Biochemist: Which surface of the target, an aldolase/citrate lyase family protein from Micrococcales, does this minibinder cover? Here are the sequences.

Target: MAFCPADRPERYGKAAERADVVILDLEDAVAQDAKHQARQWVGESALDPARTLVRVNAADSPHFAEDLAMVRTSGYTKVMLPKAEDPRVLAELEGLRVYALIETARG

Starting binder: HLSKSIKKVLEKILETLPYIEDEFGIDGFKIVSASEPDKEPPAEGLRGYQITFEKPGSDIILIFNFIAEDSEKDDVEELLRILRRQ

The predicted pose of the binder on its target:
């Protein structure tokens, strides 16, 4: 799997050529003020849905609802959800294949 | 037994799996991999670990990320032994 910053659409094609699975990352790799534009670029992109994941922002982020809406209107069907510690959020992703990341802090 | 930090990881996994199984009607997630992430270690003397659970036919894959000290390696191995018995 290879992470590709979603705010670098000029890199999407190369990432797809060089990796078996690409993760288009709207979360950690993208600054807050760039997330809206990056979301538009992901929604306009046409990578192979079978080999592409979209990492959306966490459910407690103000960007989550728009990220999810974009995925649902795109050809993409696989998402990575960071900080997926509340299982009720997973119900909002029904119909998608969800890679739920759960992090445990050191005490 | 397990260090405080690794015990927290076990407790988080044991709390989370049944809750998701009940919420979605999924019967029996199984551990499918345990590996260090591809990233560089977070700091000297620490290692990142990733434990993945799947149920065939489910659309949910659970990935637990945690950090352990090099000195906790035996505790991480015991954690995996416990989880594989589930």

Structural biologist: It covers an exposed strand edge and the helix and loops beside it. The binder's third strand pairs with the target backbone from Val98 to Thr104, while its first helix runs from target Pro87 toward Arg106. Every structure and every gain, loss or tie we discuss is a computed estimate, with nothing measured.

Biochemist: Let's compare each design with the best so far, the template. What about V9N with L62N? Binder Val9 rests against target Thr104, and Leu62, in the pairing strand, grazes target Ala100 and Ile102.

Structural biologist: The calculation strongly disfavors the pair. Asn9 hydrogen-bonds to Thr104, but Asn62 only brushes Ala100, and binder Ile20 loses target Pro87. Polar amides may be poor substitutes for hydrophobic packing here, though either mutation could be responsible.

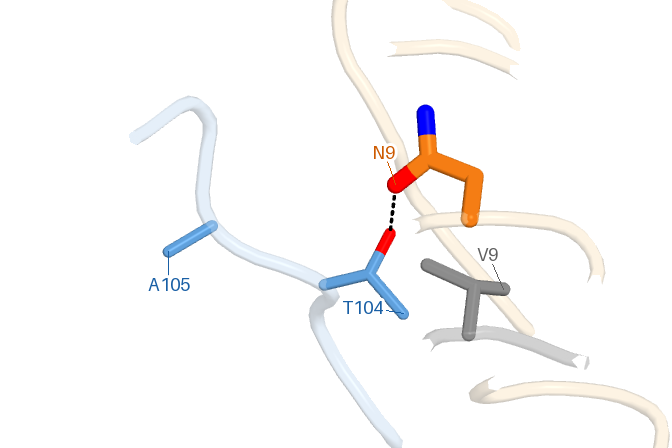
V9N near target Thr104 and Ala105, with the old side chain gray, the new one orange and target residues blue. These views use one predicted model apiece and draw its polar contacts as dashes; the discussion ignores those that don't recur across predictions.

Biochemist: And V9T alone, at that same contact with target Thr104?

Structural biologist: It performs like the template in silico. Threonine, branched like valine, keeps the contact and adds a hydrogen bond to Thr104, with no evident gain. Val9 stays.

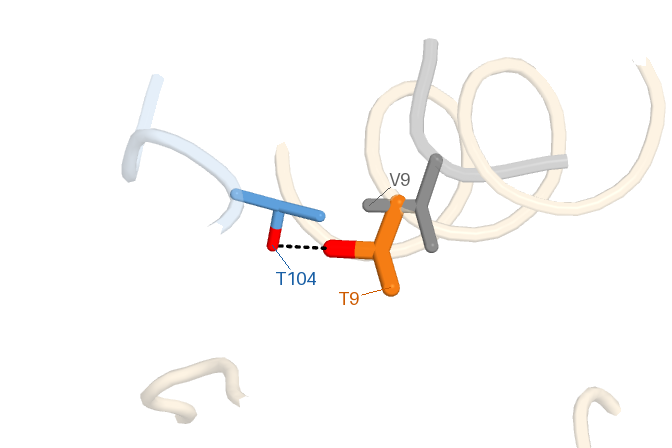
V9T beside target Thr104.

Biochemist: What does Y19A do? That tyrosine, on the binder's first helix, lies against target Pro87.

Structural biologist: It is expected to enhance affinity and becomes the template. Ala19 hardly reaches Pro87, while binder Glu23 now meets it. Perhaps removing the bulky ring lets the helix settle better.

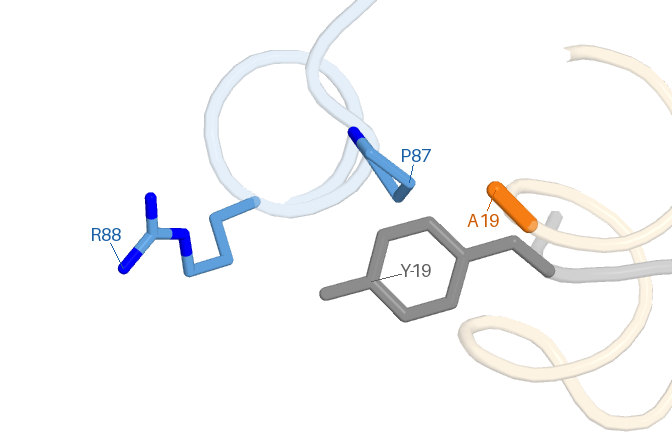
Y19A near target Pro87 and Arg88.

Biochemist: Next come I61R and F66W, in the pairing strand. Ile61 sits against target Arg97 and Tyr99, and Phe66 skims target Thr104.

Structural biologist: This design underperforms in silico. Arg61 keeps the backbone pairing but brings positive charge close to Arg97, a plausible penalty. Trp66 still only skims Thr104, and its share is unknown.

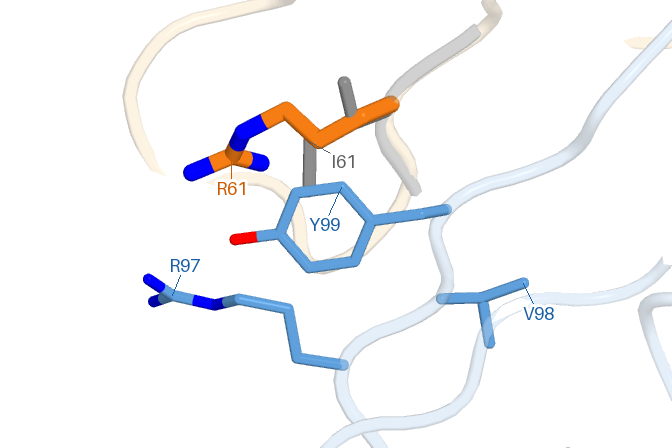
I61R with target Arg97, Val98 and Tyr99.

Biochemist: How about E23R with D59N? Binder Glu23 touches target Pro87, and Asp59, in a loop, bonds backbone to backbone with target Val98.

Structural biologist: Predicted affinity is essentially unchanged, so neither is kept. Both contacts survive, and Asn59 adds a hydrogen bond to the backbone of target Leu96. Neither contact appears to need an acid.

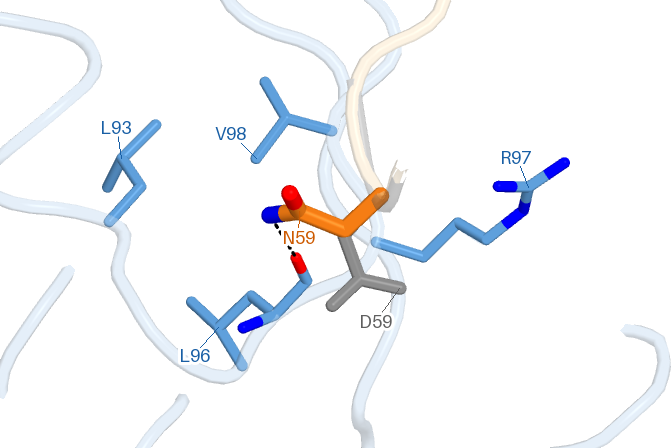
D59N near target Leu93, Leu96, Arg97 and Val98.

Biochemist: Now K12E, T16I, I20Y and P56A. On the binder's helix, Lys12 forms a salt bridge with target Glu85, Thr16 grazes target Ile102, and Ile20 touches target Pro87 and Leu90. Pro56, in a loop, has no lasting contact.

Structural biologist: The calculation favors this set, and all four enter the template. Ile16 nestles against Glu85 and Ile102. Tyr20 spans target Pro87, Leu90 and Ala100 and hydrogen-bonds to the backbone of target Ala84. Glu12 hydrogen-bonds to target Thr104 but faces Glu85 with like charge, and Ala56 stays clear. Fuller packing may outweigh that repulsion, though this design isolates no mutation.

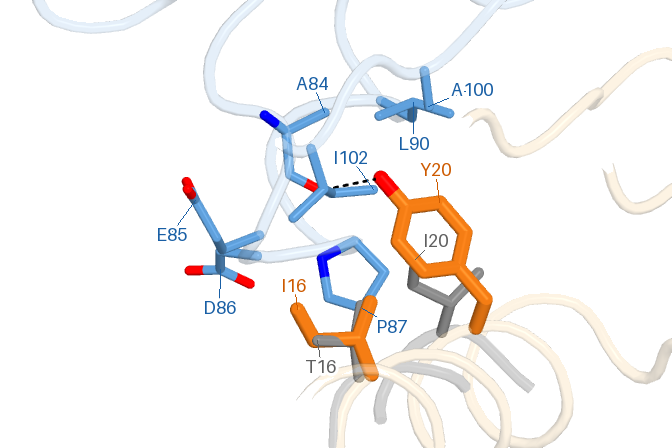
I20Y and T16I among target Ala84, Glu85, Pro87, Leu90, Ala100 and Ile102.

Biochemist: What happens with E69K? This binder loop glutamate forms a salt bridge with target Arg106.

Structural biologist: The calculation is indifferent, and Glu69 stays. Lys69 makes no stable contact, so the bridge seems dispensable, perhaps because binder Glu72 also pairs with Arg106.

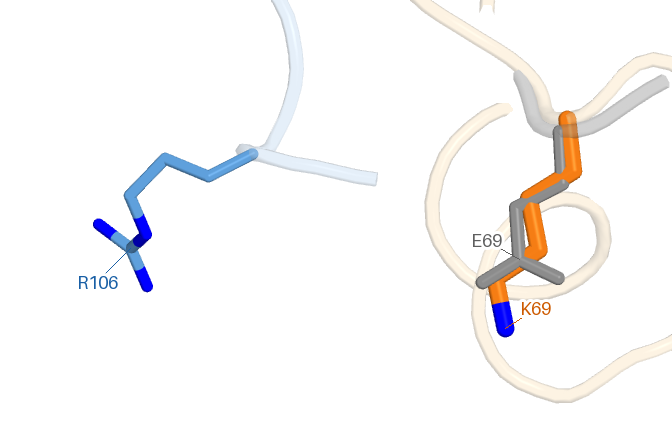
E69K near target Arg106.

Biochemist: Suppose E69K comes with Y20V, F24Y and I67V. Binder Tyr20 has its Ala84 bond and shares target Pro87 and Leu90 with Phe24. Ile67, in the loop, leans on target Arg106 and bonds to it through the backbone.

Structural biologist: That is expected to reduce affinity. Tyr24 gains hydrogen bonds to the target helix's backbone, but Val20 retains only Pro87, and Val67 and Lys69 are both off Arg106. Shrinking residue 20 is a plausible cost, though not separable here.

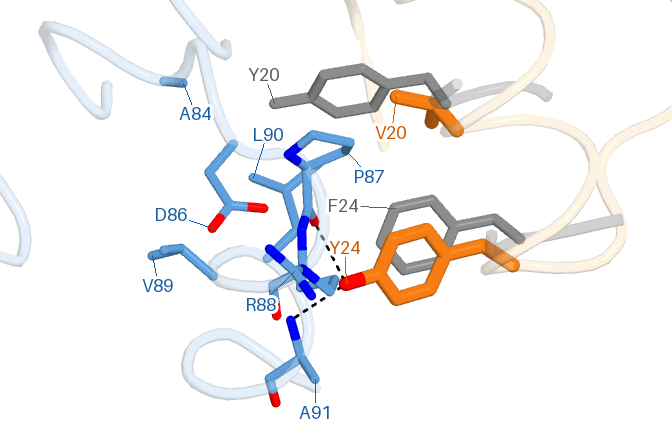
F24Y and Y20V near target Ala84, Pro87, Arg88, Leu90 and Ala91.

Biochemist: And I67V by itself, at that contact with target Arg106?

Structural biologist: It ties with the template in silico and isn't kept. Val67 preserves both the packing and the backbone bond, so this mutation alone doesn't explain the previous result.

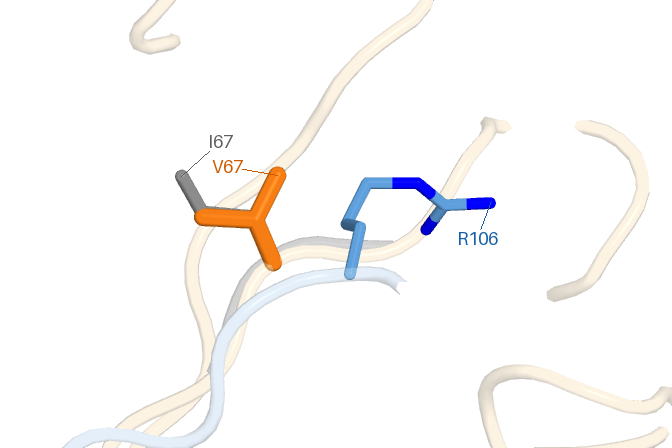
I67V beside target Arg106.

Biochemist: Take E12H, I16H, F24V and F64L. Binder Glu12 bonds to target Thr104, Ile16 and the strand's Phe64 touch target Ile102, and Phe24 covers target Pro87 and Leu90.

Structural biologist: The design underperforms badly in silico. His12 loses the Thr104 bond, Val24 loses Pro87, and Leu64 scarcely reaches Ile102. His16 keeps its contacts but is more polar than isoleucine. Thinner hydrophobic cover may be the shared problem.

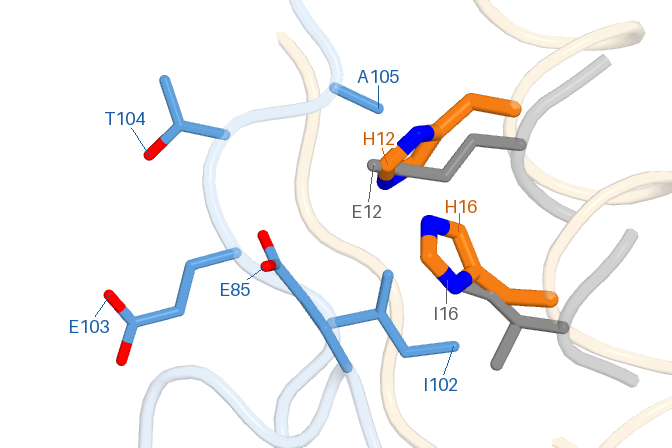
E12H and I16H near target Glu85, Ile102, Thr104 and Ala105.

Biochemist: What about F24Y with I67D? Again, Phe24 covers target Pro87 and Leu90, and Ile67 holds target Arg106.

Structural biologist: This pair outperforms the template in silico and replaces it. Tyr24 keeps the ring contacts and hydrogen-bonds to the backbone of target Pro87 and Ala91. Asp67 holds Arg106 as before. Elsewhere, binder Glu44 gains target Pro5 and a salt bridge with target Arg11, and binder Leu46 meets target Phe3. The added hydroxyl may help, as may an acid near Arg106, but the credit can't be divided.

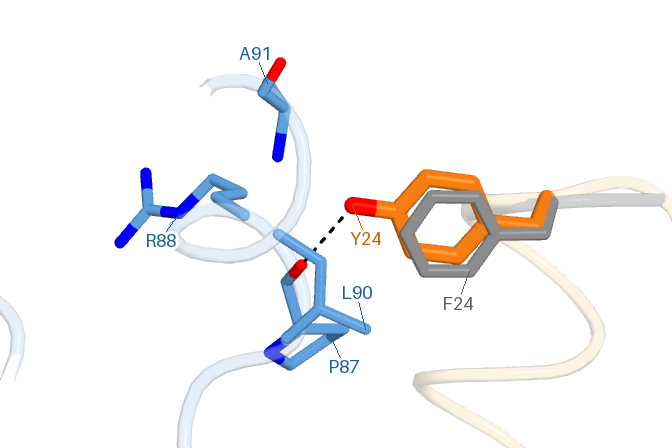
F24Y with target Pro87, Arg88, Leu90 and Ala91.

Biochemist: Then I16L, E54Y, I60W and D67W? Binder Ile16 touches target Glu85 and Ile102, and Asp67 holds target Arg106. In the strands, Glu54 forms a salt bridge with target Arg97, and Ile60 touches target Leu90.

Structural biologist: A large drop in affinity is expected. Leu16 and Trp67 keep their contacts, but Tyr54 loses the bridge and Trp60 leaves Leu90. The Glu44 and Leu46 contacts just gained also disappear. The bulky rings may shift the binder's seating.

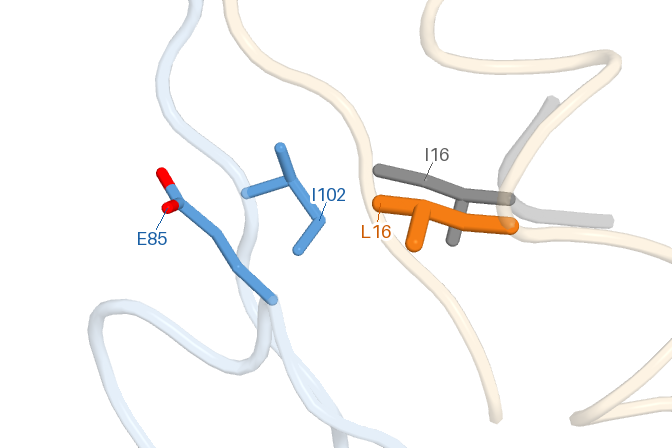
I16L beside target Glu85 and Ile102.

Biochemist: Y20I restores the starting residue. Tyr20 currently bonds to the backbone of target Ala84 and touches target Pro87 and Leu90.

Structural biologist: The calculation disfavors it. Ile20 keeps only Pro87, as valine did. This single mutation supports tyrosine here, probably for both its reach and its hydroxyl.

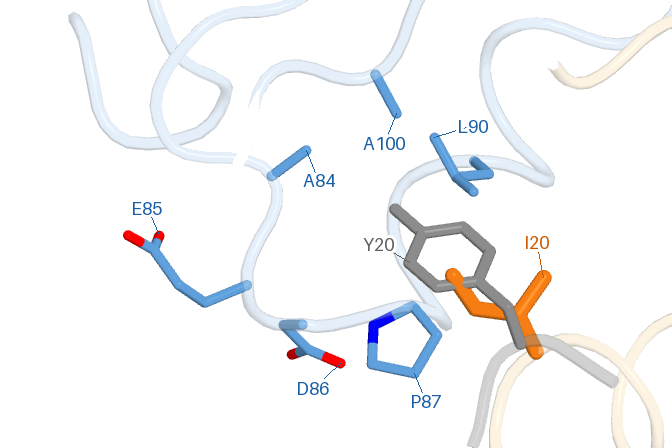
Y20I near target Ala84, Pro87, Leu90 and Ala100.

Biochemist: Consider Y24L, F66L, D67S and E69D. Binder Tyr24 bonds to the target helix, Phe66 skims target Thr104, and Asp67 and Glu69 engage target Arg106.

Structural biologist: Together they underperform in silico. Leu24 touches only target Leu90, and Leu66 remains marginal. Ser67 keeps just the backbone bond, while Asp69 loses the salt bridge. Since that bridge seemed dispensable, I suspect the lost ring more, without proof.

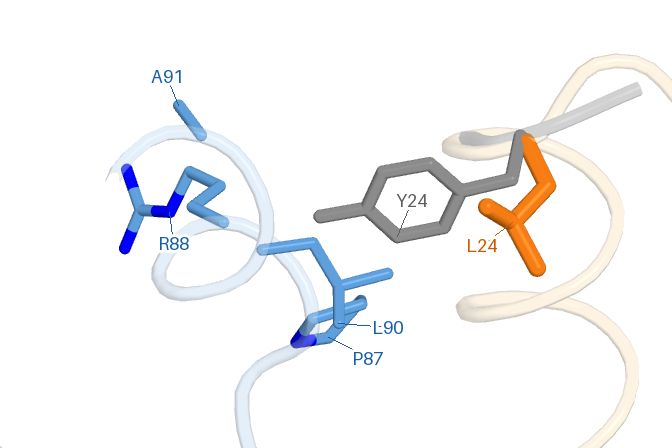
Y24L near target Pro87, Arg88, Leu90 and Ala91.

Biochemist: How does E69K fare on this template, where Glu69 still pairs with target Arg106?

Structural biologist: Again, no real change in affinity is expected, and Glu69 stays. The bridge goes, along with the hydrogen bonds from binder Ser5 to Arg106 and binder Lys8 to target Ala105. This edge seems forgiving.

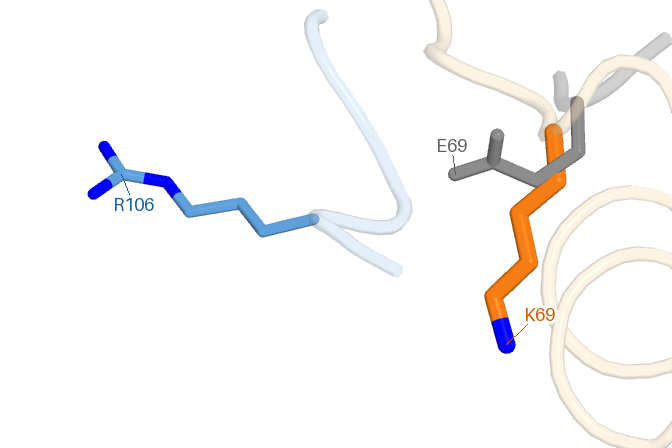
E69K and target Arg106.

Biochemist: And A19E with E72L? Binder Ala19 now touches target Pro87, and Glu72, on the second helix, forms a salt bridge with target Arg106.

Structural biologist: They are expected to reduce affinity. Glu19 still meets Pro87, but Leu72 lets go of Arg106, although binder Asp67 picks up a bridge to it. The cost could be the loss of Glu72 or a larger, charged residue at 19.

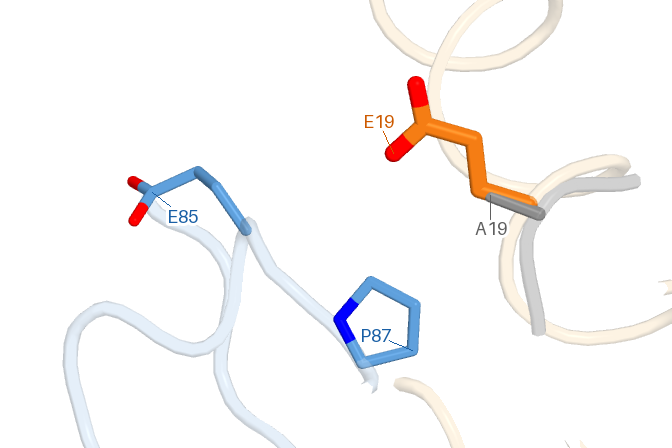
A19E near target Glu85 and Pro87.

Biochemist: What of K4D, early in the binder's first helix, where Lys4 has no persistent target contact?

Structural biologist: It is neutral in the calculation and isn't kept. Asp4 makes no lasting contact either, which probably explains why reversing the charge matters little.

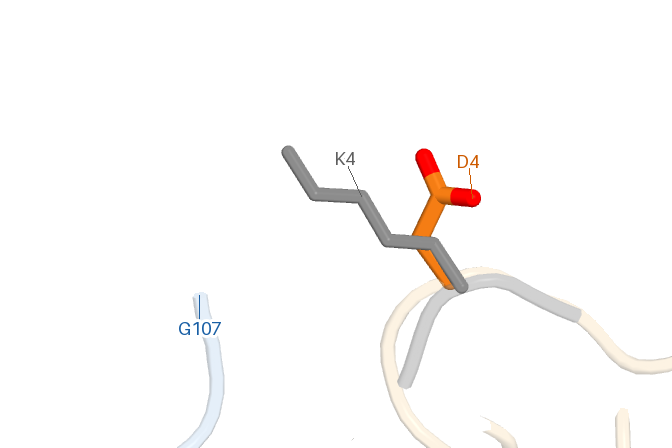
K4D near target Gly107.

Biochemist: How about A19V with D67P? Ala19 touches target Pro87, and Asp67 has its packing and backbone bond with target Arg106.

Structural biologist: The calculation disfavors them heavily. Val19 keeps Pro87, and Pro67 touches Arg106 but loses the bond. Proline lacks an amide hydrogen and may distort the loop, while valine suits a helix less well than alanine. Both could contribute.

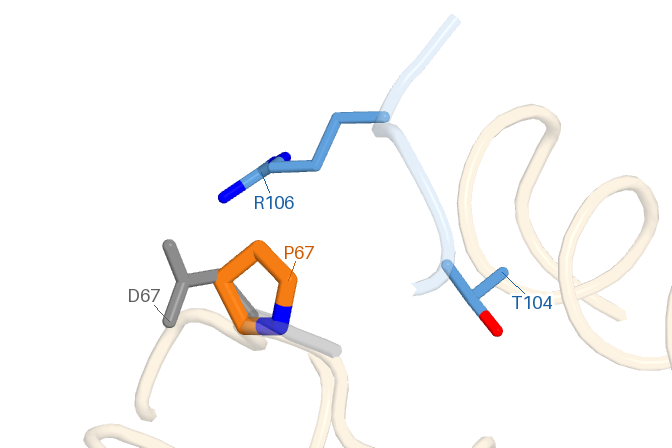
D67P with target Thr104 and Arg106.

Biochemist: And N65F? Binder Asn65 pairs with the backbone of target Ile102 and Thr104 and lies against target Glu103.

Structural biologist: It underperforms in silico. Phe65 keeps all of that and adds target Leu101, so the contacts don't explain the loss. A large nonpolar ring may suit the charged Glu103 poorly.

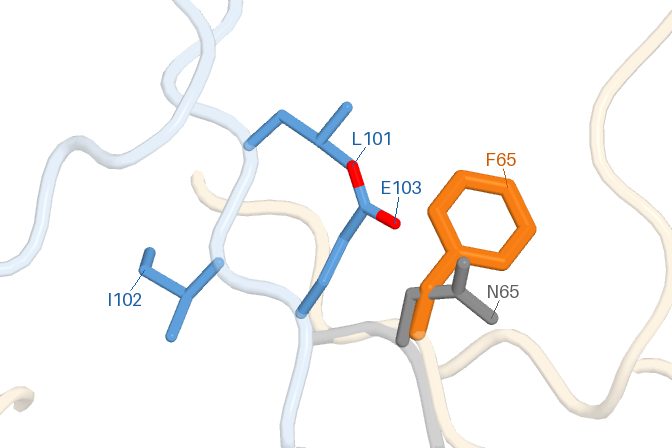
N65F with target Leu101, Ile102 and Glu103.

Biochemist: Which design is best overall, then?

Structural biologist: The one carrying K12E, T16I, Y19A, I20Y, F24Y, P56A and I67D. It far outperforms the start in silico, and its interface is predicted with confidence.

Final binder: HLSKSIKKVLEEILEILPAYEDEYGIDGFKIVSASEPDKEPPAEGLRGYQITFEKAGSDIILIFNFDAEDSEKDDVEELLRILRRQ

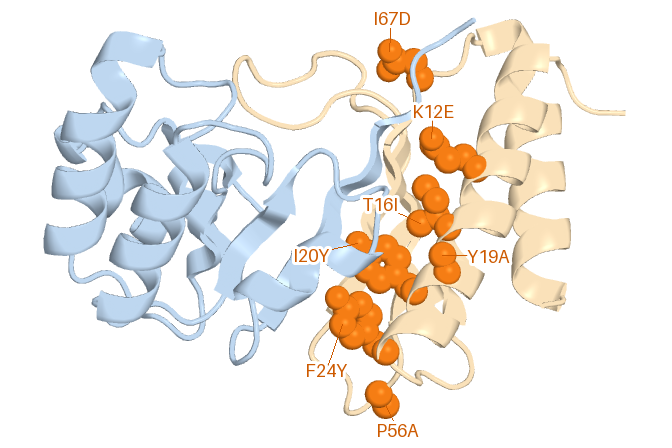
The final complex, with the target pale blue, the binder pale orange and side chains that differ from the start as orange spheres.

Biochemist: So what does this target want from a binder?

Structural biologist: The predictions favor backbone pairing from binder residues 59 to 65 along target Val98 to Thor104's strand edge, with hydrophobic Ile60, Ile61 and Phe64, and asparagine over phenylalanine at 65. On the binder's helix, they favor valine or threonine at 9, Ile16 against target Ile102, a small alanine at 19, and tyrosines at 20 and 24 that cover target Pro87 and Leu90 while bonding to nearby backbone. Only the choices at 9, 19, 20 and 65 are supported by single mutations.

Binder acids face target Arg11, Arg97 and Arg106, though the charge at 69 is optional. Binder residue 67 accepts different side chains, and its backbone bond to Arg106 seems worth preserving. The predictions argue against shrinking either tyrosine and, less certainly because the mutations came in groups, against positive charge beside target Arg97, tryptophan at 60, asparagine at 62 and proline at 67.